# An antibody against a winged helix-turn-helix regulator

An isoleucine followed by two prolines marks the loop between two strands of this target, a winged helix-turn-helix transcriptional regulator from Actinomycetes. The starting antibody Fv meets that isoleucine with both chains, while VH also reaches across the strands to the neighbouring helices.

Target: MALLALGEGRYRFNALRRRIDGVSERMLSQTLQTLERDGMLTREVLTAIPPRVEYSLTPLGARVAEQLRGLADLLEASVPELQTARDTHERDRG

Starting design: VH: QVQLVQSGAEVKKPGSSVKVSCKASGYTYTNQFAHWVRQAPGQGLEWIGWIWINWGETEYNEKFKGKATITADESTNTAYMELSSLRSEDTAVYYCARDSEATDDIYWGQGTLVTVSS VL: DIQMTQSPSTLSASVGDRVTITCRSSQSLLDDDGDNLLEWYQQKPGKAPKLLIYKADELYSGVPARFSGSGSGTEFTLTISSLQPDDFATYYCFQSYSSNYTFGQGTKVEVK

A model of the two together, with the target as the first chain:
Amino acid sequence: MALLALGEGRYRFNALRRRIDGVSERMLSQTLQTLERDGMLTREVLTAIPPRVEYSLTPLGARVAEQLRGLADLLEASVPELQTARDTHERDRG
Amino acid sequence: QVQLVQSGAEVKKPGSSVKVSCKASGYTYTNQFAHWVRQAPGQGLEWIGWIWINWGETEYNEKFKGKATITADESTNTAYMELSSLRSEDTAVYYCARDSEATDDIYWGQGTLVTVSS
Amino acid sequence: DIQMTQSPSTLSASVGDRVTITCRSSQSLLDDDGDNLLEWYQQKPGKAPKLLIYKADELYSGVPARFSGSGSGTEFTLTISSLQPDDFATYYCFQSYSSNYTFGQGTKVEVK
């Protein structure tokens, strides 16, 4: 969910960690490296002592995040229908 | 708990090179920087450069470009600094420091004395 | 390069004295977030520097409350409210606002 959070604006590492429930330092570090390798993320080292780095989306990353936001909004709005469908499916299988 | 241990003192001749190491133990963050700072005898502190270990990015004080090369081995949690074309002016204690975006803490190694003499 | 100038270069003081050290930068160290990218370090002979203050006025973890920092922009002050025997040392300011990061020349605080 780092991509969705970065769609909101620029983040520093710990702010992004707090924004994403349950993400560890290691998981977030690896995710940011993957996003940068894939051309979706830029980073700017403001200082190195103490470290202050801002993370933000490239134009490509912003477009992908917008599409993911739309999907997330659809799923959130559809929770009652999804839950009903899952309950029916499991009853029919069981 | 966290300890930075640097390699031992070195005595070198002018024109040679030296590689100083800085191994961290007890340091659990993956998103980390290593910094190198020197202090000539009786003098103040000079920043040499840093490496962002997990990204491989470096930045150097302009004075040390072409003189210092900073590297790291993430698998052994060890940072390195190599100094080339040593001169007597390079005689100093060389310190490493480690910090991370994930914490406000900074840790320092014990220093490595490099002596350059004929 | 941002030049960092400390005063005084040497300061003689007694236990219990209030000690004030100043640091001036050739450029503002205030960033876009309103933080001053200025640190204070303490160093004793043969030892690595120890961080005391970061962001000009924030006390580093484990540093005694008698240490404080103040100032903004181009002028900064380290204050020791009541000097203790452990405080005789050399103090450096340090800027990380812009590469090449630079230290001040140091202020030696010695026993009167």
């Amino acid at each position: 969910m780092a991509l969705l959070a970065l769609g909101e604006g620029r983040y520093r590492f710990n702010a992004l960690r707090r924004r994403i429930d349950g993400v560890s330092e290691r998981m977030l570090s690896q995710t940011l490296q993957t996003l940068e390798r894939d051309g979706m993320l830029t980073r700017e080292v403001l200082t190195a002592i103490p470290p202050r780095v801002e993370y933000s989306l490239t134009p490509l990353g912003a477009r992908v995040a917008e599409q993911l936001r739309g999907l997330a909004d659809l799923l959130e709005a559809s929770v009652p229908e999804l839950q009903t469908a899952r309950d029916t499916h499991e009853r029919d299988r069981g | 708990q966290v300890q930075l241990v640097q390699s031992g003192a070195e005595v070198k001749k002018p024109g040679s090179s030296v590689k100083v190491s800085c191994k961290a133990s007890g340091y659990t963050y993956t998103n980390q920087f290593a910094h190198w700072v020197r202090q000539a005898p009786g003098q103040g502190l000079e920043w040499i450069g840093w490496i962002w270990i997990n990204w491989g990015e470096t930045e150097y004080n302009e004075k040390f470009k072409g003189k210092a090369t900073i590297t790291a081995d993430e698998s052994t949690n060890t940072a390195y600094m190599e100094l080339s074309s040593l001169r007597s002016e390079d005689t100093a204690v060389y310190y490493c420091a480690r910090d991370s975006e994930a914490t406000d803490d900074i840790y320092w190694g014990q220093g490595t004395l490099v002596t350059v003499s004929s | 390069d941002i030049q960092m100038t400390q005063s005084p270069s040497t300061l003689s003081a007694s236990v219990g004295d209030r000690v004030t050290i100043t640091c001036r930068s050739s450029q503002s160290l205030l960033d876009d977030d309103g933080d001053n990218l200025l640190e204070w370090y303490q160093q004793k002979p043969g030892k690595a520097p120890k961080l005391l203050i970061y962001k000009a006025d924030e006390l580093y973890s484990g540093v005694p409350a008698r240490f404080s920092g103040s100032g903004s922009g181009t002028e900064f002050t380290l204050t020791i409210s009541s000097l203790q025997p452990d405080d005789f040392a050399t103090y450096y300011c340090f800027q990380s606002y812009s590469s090449n990061y630079t230290f001040g020349q140091g202020t030696k605080v010695e026993v009167k």

All structures and binding effects described here come from computational prediction, and none from a laboratory measurement. Binder residues are labelled VH or VL and numbered sequentially along each chain; residues without a chain label are the target's. Each variant is compared with the parent sequence, the best design so far.

## Charged contacts and the VH loops

Q: VH Glu57 in CDR-H2 forms a salt bridge with Arg43, and VL Asp31 in CDR-L1 forms one with Arg52. Should VH Glu57→Asp + VL Asp31→Val be considered a gain-of-binding variant?

A: No, the predicted effect is neutral, and the parent sequence stays. The shorter acid still reaches Arg43, while the valine rests against Arg52. This particular bridge to Arg52 appears dispensable.

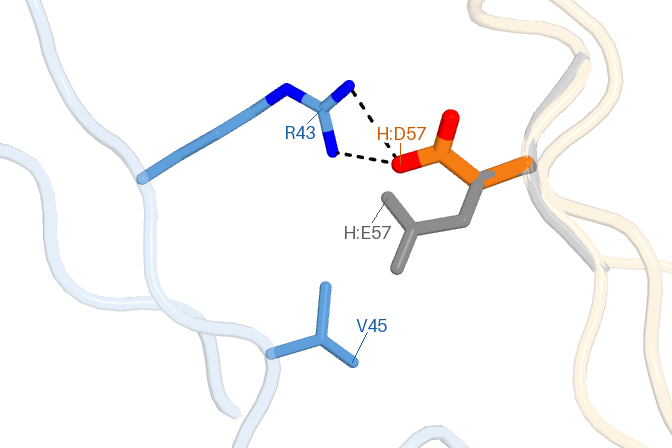
VH Glu57→Asp beside Arg43 and Val45, with the old side chain gray, the new one orange and target residues blue. These views use one predicted model apiece and draw its polar contacts as dashes; some don't hold up in repeat predictions, and the text doesn't count them.

Q: VH Asn31 in CDR-H1 has a backbone hydrogen bond with Glu25, and VH Ser100 in CDR-H3 grazes Pro51. Could you tell me whether VH Asn31→Ser + VH Ser100→Met improves affinity?

A: No, predicted affinity drops. The new serine only brushes Ser29 and Tyr55, and the methionine finds no lasting partner. Nearby hydrogen bonds to Glu25 and Ser29 also disappear, which may explain the loss, though either swap could be responsible.

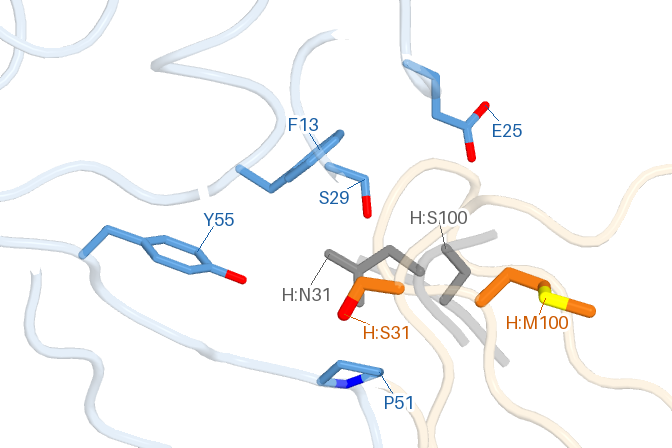
VH Asn31→Ser + VH Ser100→Met with Phe13, Glu25, Ser29, Pro51 and Tyr55.

Q: VH Ser100, just within reach of Pro51, now changes alone. Would VH Ser100→Gln be a stronger or a weaker candidate?

A: Weaker, the prediction suggests. The complex cannot be placed reliably, so contacts offer no explanation. Both variants with a longer side chain here fare worse, hinting that a small one suits the loop.

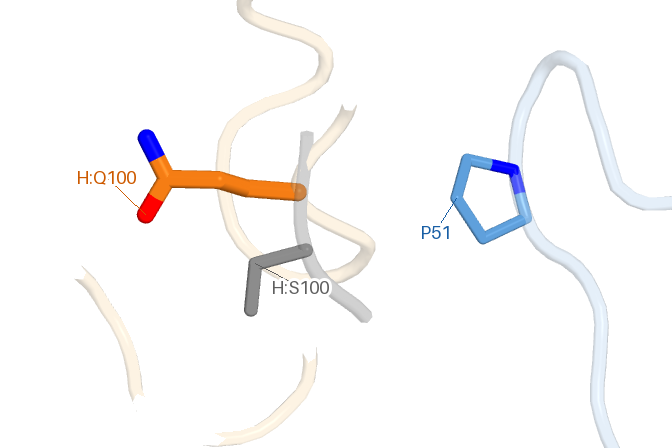
VH Ser100→Gln near Pro51.

Q: VH His35 in CDR-H1 lies against Ala48 and Ile49 of the target's loop. What is the binding consequence of VH His35→Tyr?

A: Decline, as modelled. There is no trustworthy arrangement to inspect, so crowding of the loop by the larger ring is only a guess.

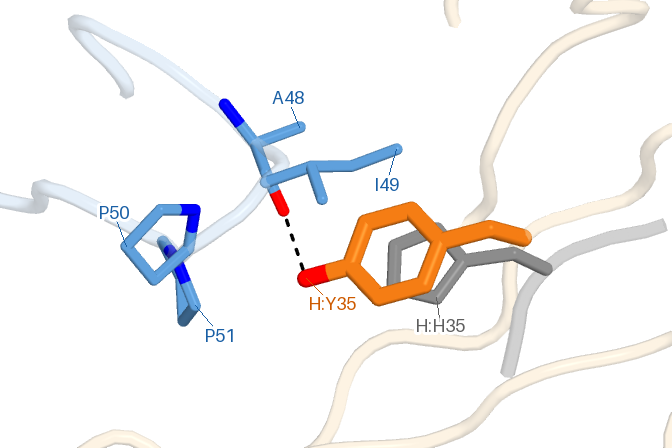
VH His35→Tyr with Ala48, Ile49, Pro50 and Pro51.

## The helix face and the strands

Q: VH Trp55 in CDR-H2 covers Leu32, Gln33, Glu36 and Arg43, while VH Thr103 in CDR-H3 skims Asn14. Could VH Trp55→Asn + VH Thr103→His weaken the interaction?

A: Unlikely; it is expected to stay similar. The asparagine hydrogen-bonds to Arg43, the histidine meets Pro50 and Pro51, and CDR-H1 trades contacts with Glu25 for others with Arg26 and Gln30. These gains may offset the missing tryptophan. Neither swap is kept.

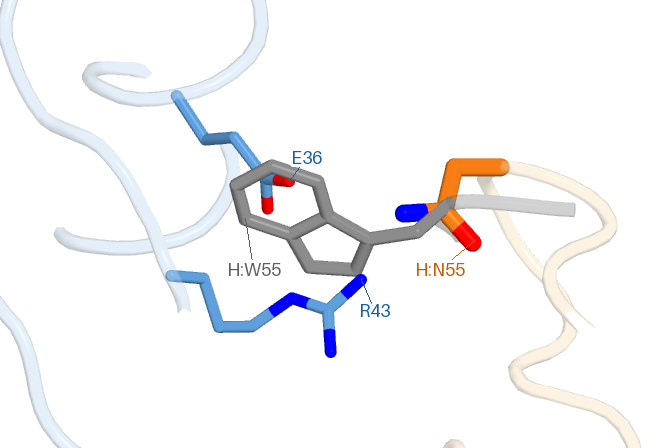
VH Trp55→Asn near Glu36 and Arg43, with the old binder laid onto the new pose.

Q: VH Asn54 in CDR-H2 hydrogen-bonds to Ser29 on the helix. Should VH Asn54→Tyr be considered a gain-of-binding variant?

A: No, computed binding is about the same, and the swap is set aside. The tyrosine lies along Ser29 and Gln33 and hydrogen-bonds to the latter, but VH Thr30 loses a bond to Glu25. The exchange looks roughly even.

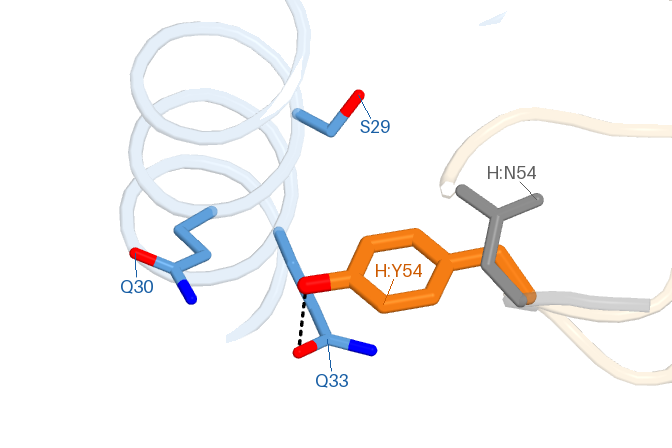
VH Asn54→Tyr with Ser29, Gln30 and Gln33.

Q: VL Asp33 in CDR-L1 forms salt bridges with Arg12 and Arg52. Would you kindly say whether VL Asp33→Glu improves affinity?

A: No, predicted affinity is steady, and the parent sequence stands. Both bridges survive and VL Asp32 adds one to Arg52, but the longer acid approaches Glu54, where repulsion may cancel any benefit.

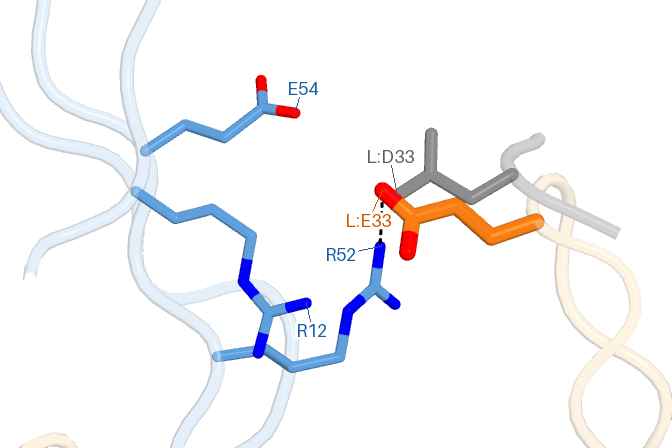
VL Asp33→Glu with Arg12, Arg52 and Glu54.

Q: VH Trp52 in CDR-H2 sits on the strand residues Arg43, Val45, Val53 and Tyr55. Would VH Trp52→Phe be a stronger or a weaker candidate?

A: Stronger, by prediction, and it becomes the parent sequence. Phenylalanine keeps all those contacts except Tyr55. VH Thr30 gains packing against Glu25 and Ser29, and VH Asn31 gives up its bond to Glu25 while replacing VH Asn54 as the partner of Ser29. Perhaps the smaller ring covers the valines adequately and lets CDR-H1 settle against the helix.

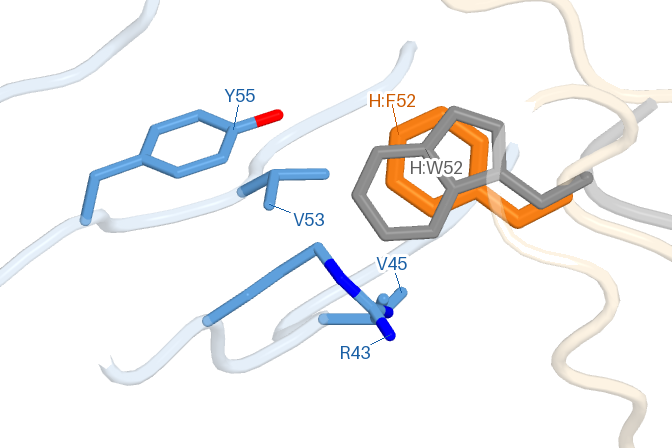
VH Trp52→Phe with Arg43, Val45, Val53 and Tyr55.

Q: VH Glu57 still has its salt bridge with Arg43. What is the binding consequence of VH Glu57→Gln?

A: None, as computed, so the glutamate stays. Glutamine hydrogen-bonds to the same arginine. Together with the earlier aspartate, this suggests that a polar partner suffices, charged or not.

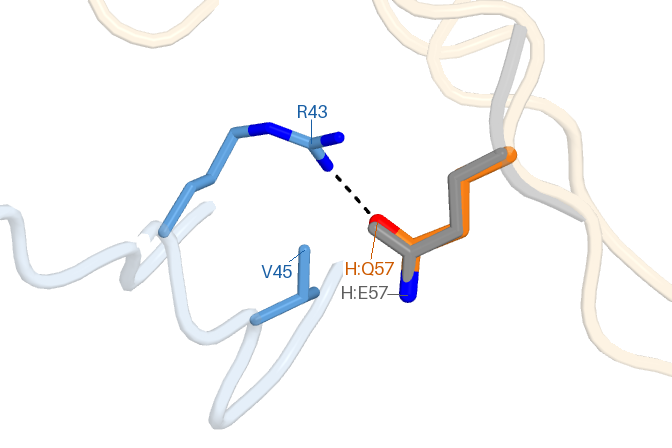
VH Glu57→Gln beside Arg43 and Val45.

## The helix around Glu25 and the loop around Ala48

Q: VH Thr30 in CDR-H1 hydrogen-bonds to Glu25 and touches Arg26 and Ser29; VH Asp99 in CDR-H3 rests on Pro51. Could VH Thr30→Val + VH Asp99→Asn weaken the interaction?

A: Unlikely; the pair is predicted to strengthen it, and both swaps are carried forward. Valine nestles against Phe13, Glu25 and Ser29. Asparagine keeps Pro51 and takes over a hydrogen bond to the Ala48 backbone from VH His35. A neutral amide may suit this nonpolar loop better than an acid, but this variant cannot divide the credit.

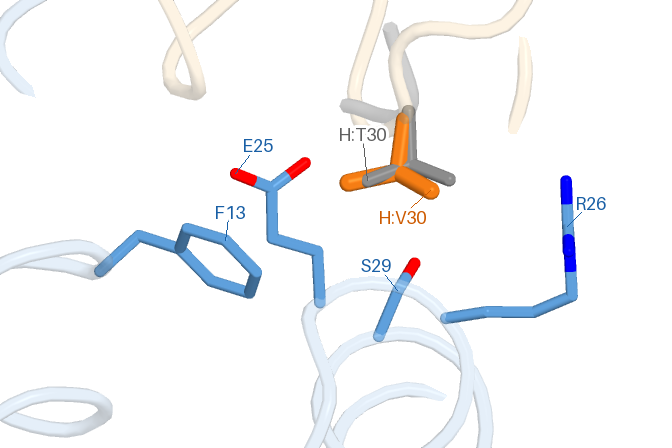
VH Thr30→Val with Phe13, Glu25, Arg26 and Ser29.

Q: VH Asn54 now only brushes Gln33, while VL Asp31 pairs with Arg52. Should VH Asn54→Tyr + VL Asp31→Gly be considered a gain-of-binding variant?

A: Yes, it gains predicted binding and becomes the parent sequence. Tyrosine again covers Ser29 and bonds to Gln33, and glycine makes no persistent contact. VH Asn31 gains hydrogen bonds to Glu25, and the framework residue VH Glu74 forms a salt bridge with Arg26. Since the tyrosine alone is neutral in the starting design, the gain may depend on the glycine, the intervening swaps or both.

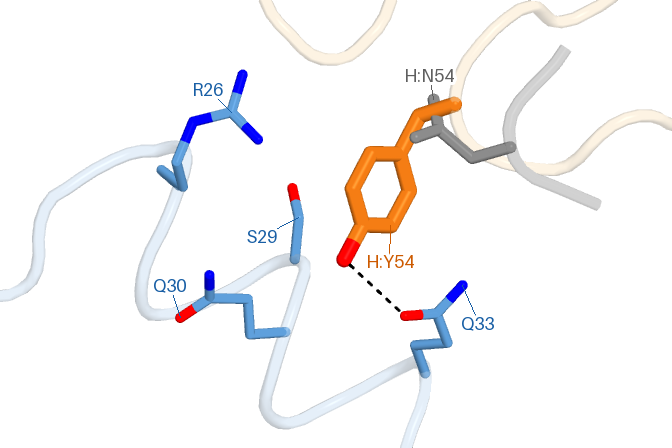
VH Asn54→Tyr with Arg26, Ser29, Gln30 and Gln33.

Q: VL Tyr101 in CDR-L3 presses against Ala48 and Ile49 and hydrogen-bonds to the Ala48 backbone. May I ask whether VL Tyr101→Leu improves affinity?

A: No, modelled affinity drops. Leucine scarcely reaches Ile49 and has no hydroxyl to offer the backbone. Hydrophobic character alone seems insufficient here.

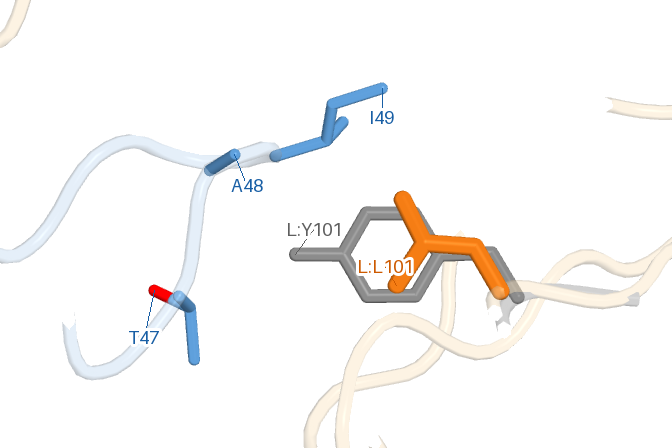
VL Tyr101→Leu with Thr47, Ala48 and Ile49.

Q: VH Val30 currently touches Glu25 and Arg26, with a backbone hydrogen bond to Glu25. Would the reversal VH Val30→Thr be a stronger or a weaker candidate?

A: Far weaker, according to the prediction. Threonine keeps the backbone bond and adds a bond to Ser29, but VH Asn31 loses one to Glu25 and VH Glu74 parts from Arg26. The two side chains are similar in shape, so the hydroxyl probably encourages a less favorable loop arrangement. This variant isolates the value of valine in the current parent sequence.

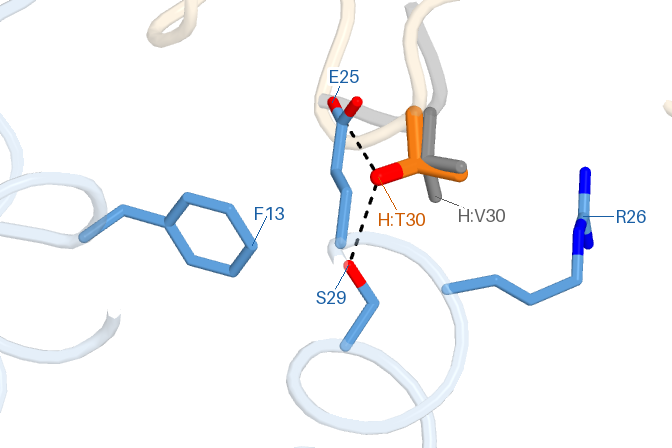
VH Val30→Thr with Phe13, Glu25, Arg26 and Ser29.

## The hairpin and its flanks

Q: VH Phe33 in CDR-H1 spans Val45, Ala48, Pro51 and Val53, and VL Asp32 in CDR-L1 forms a salt bridge with Arg52. What is the binding consequence of VH Phe33→Leu + VL Asp32→Lys?

A: Decline, and a large one is predicted. Leucine keeps Ala48 and Pro51 but misses both valines. Lysine carries the same charge as Arg52 and finds no stable partner. Reduced nonpolar coverage and the lost bridge are both plausible causes.

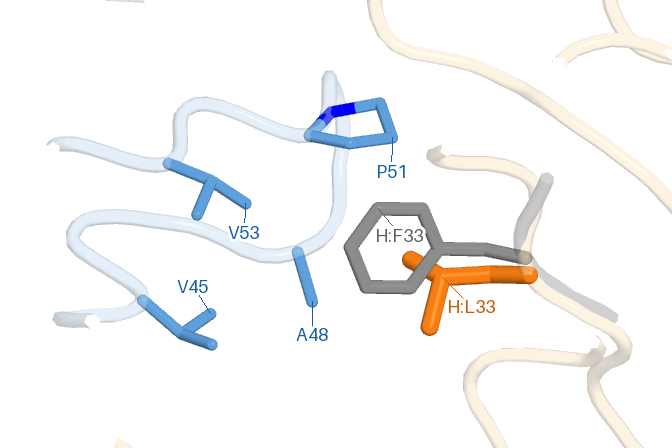
VH Phe33→Leu with Val45, Ala48, Pro51 and Val53.

Q: VH Tyr54 lies on Ser29 and bonds to Gln33, while VL Tyr101 holds Ala48 and Ile49. Could VH Tyr54→Ala + VL Tyr101→Phe weaken the interaction?

A: Yes, weakening is expected. Alanine hardly reaches Gln33, and phenylalanine keeps Ile49 but loses Ala48, including the backbone hydrogen bond. The links from VH Asn31 to Glu25 and from VH Glu74 to Arg26 also go. With two sites changed, the cost of removing the VL hydroxyl remains uncertain.

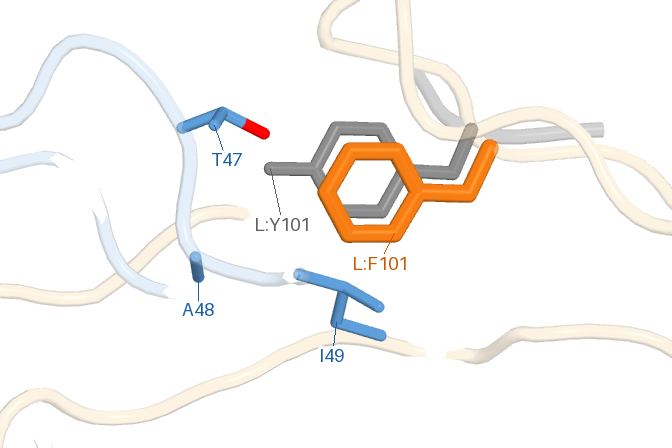
VL Tyr101→Phe with Thr47, Ala48 and Ile49.

Q: In CDR-L1, VL Asp33 forms a salt bridge with Arg52, and VL Leu37 lightly touches Thr47 and Pro50. Should VL Asp33→Trp + VL Leu37→Tyr be considered a gain-of-binding variant?

A: No, predicted binding falls sharply. Tryptophan lies against Leu46 and Arg52, and tyrosine against Thr47 and Pro50. However, the salt bridge is gone, as are hydrogen bonds from VH Asn31 to Glu25 and VH Tyr54 to Gln33. The added bulk may shift the antibody enough to disturb its fit on the helix.

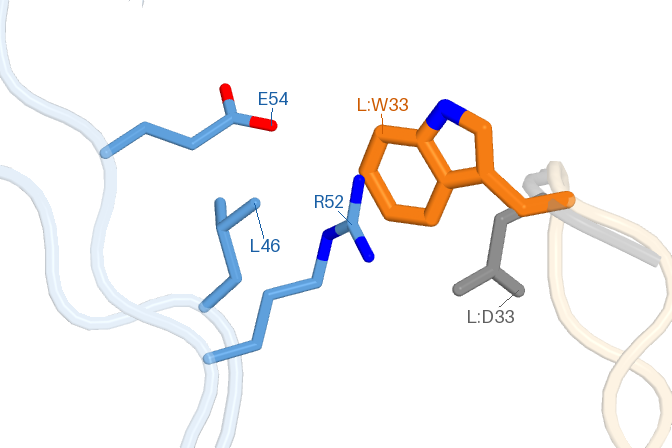
VL Asp33→Trp with Leu46, Arg52 and Glu54.

Q: VL Tyr101 provides packing against Ala48 and Ile49 as well as a hydrogen bond. Could you tell me whether VL Tyr101→Asn improves affinity?

A: No, computed affinity drops. Asparagine can form hydrogen bonds but makes no consistent target contact, probably because it is too short. All three replacements here are consistent with a preference for a ring tipped by a hydroxyl.

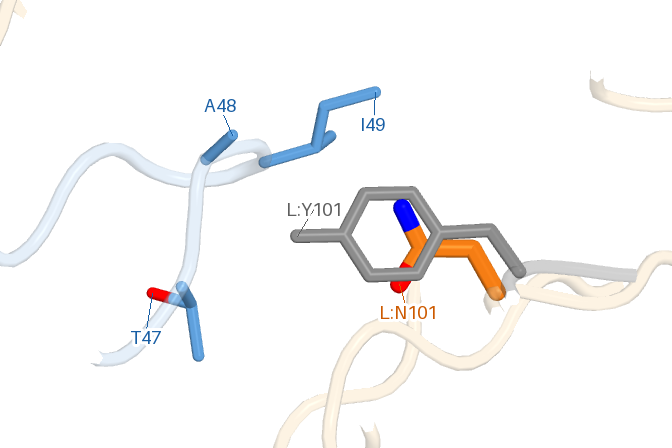
VL Tyr101→Asn with Thr47, Ala48 and Ile49.

Q: VH Trp55 reaches from Leu32, Gln33 and Glu36 on the helix to Arg43 and Tyr55 on the strands. Would VH Trp55→Leu be a stronger or a weaker candidate?

A: Weaker, as modelled. Leucine merely grazes Glu36 and Arg43, and VH Val30 loses Glu25 and Arg26. The broad indole probably fills a space that leucine cannot. The earlier neutral result with asparagine may reflect its bond to Arg43, the accompanying VH His103 or the different parent sequence.

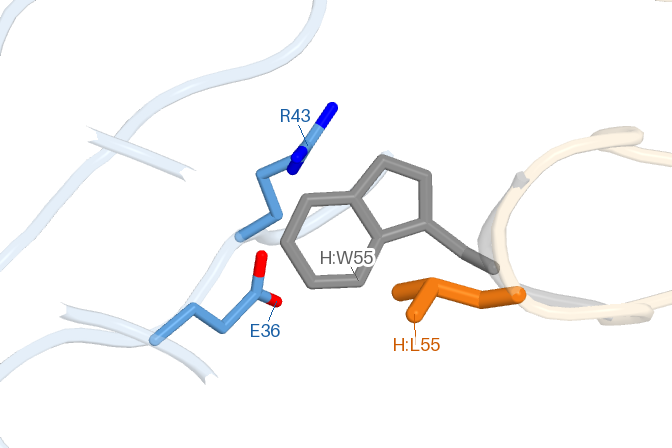
VH Trp55→Leu near Glu36 and Arg43, with the old binder laid onto the new pose.

## The whole interface

The best design carries VH Thr30→Val + VH Trp52→Phe + VH Asn54→Tyr + VH Asp99→Asn + VL Asp31→Gly. It is predicted to bind far better than the start, and its interface is modelled with confidence.

Final design: VH: QVQLVQSGAEVKKPGSSVKVSCKASGYTYVNQFAHWVRQAPGQGLEWIGWIFIYWGETEYNEKFKGKATITADESTNTAYMELSSLRSEDTAVYYCARNSEATDDIYWGQGTLVTVSS VL: DIQMTQSPSTLSASVGDRVTITCRSSQSLLGDDGDNLLEWYQQKPGKAPKLLIYKADELYSGVPARFSGSGSGTEFTLTISSLQPDDFATYYCFQSYSSNYTFGQGTKVEVK

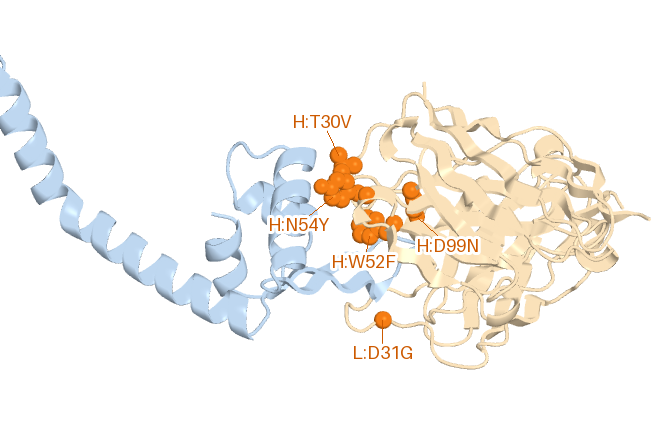
The final complex, with the target pale blue, the binder pale orange and side chains that differ from the start as orange spheres.

The predictions favor aromatic coverage of the nonpolar hairpin from Val45 to Val53. VH Phe33, VH Trp50 and VH Phe52 cover its valines and Ala48, while VH His35, VL Phe94 and VL Tyr101 surround Ile49. Ring size matters, with phenylalanine preferred over tryptophan at VH 52. The loop's backbone takes hydrogen bonds from VH Asn99, VL Ser96 and VL Tyr101.

Along the helix, the favored combination is nonpolar valine at VH 30, a hydrogen-bonding asparagine at VH 31, and broad rings at VH 54 and VH 55. The arginines meet acidic partners: VL Asp32 and VL Asp33 at Arg52, VH Glu101 at Arg12, and VH Glu74 at Arg26. Charge appears optional at VL 31 and at VH 57, opposite Arg43.

The predictions argue against threonine at VH 30, leucine at VH 55, shorter side chains at VL 101, and added bulk at VH 35 or VH 100. From paired swaps, they also caution against shrinking VH Phe33 or replacing the remaining acids beside Arg52 with positive or bulky residues.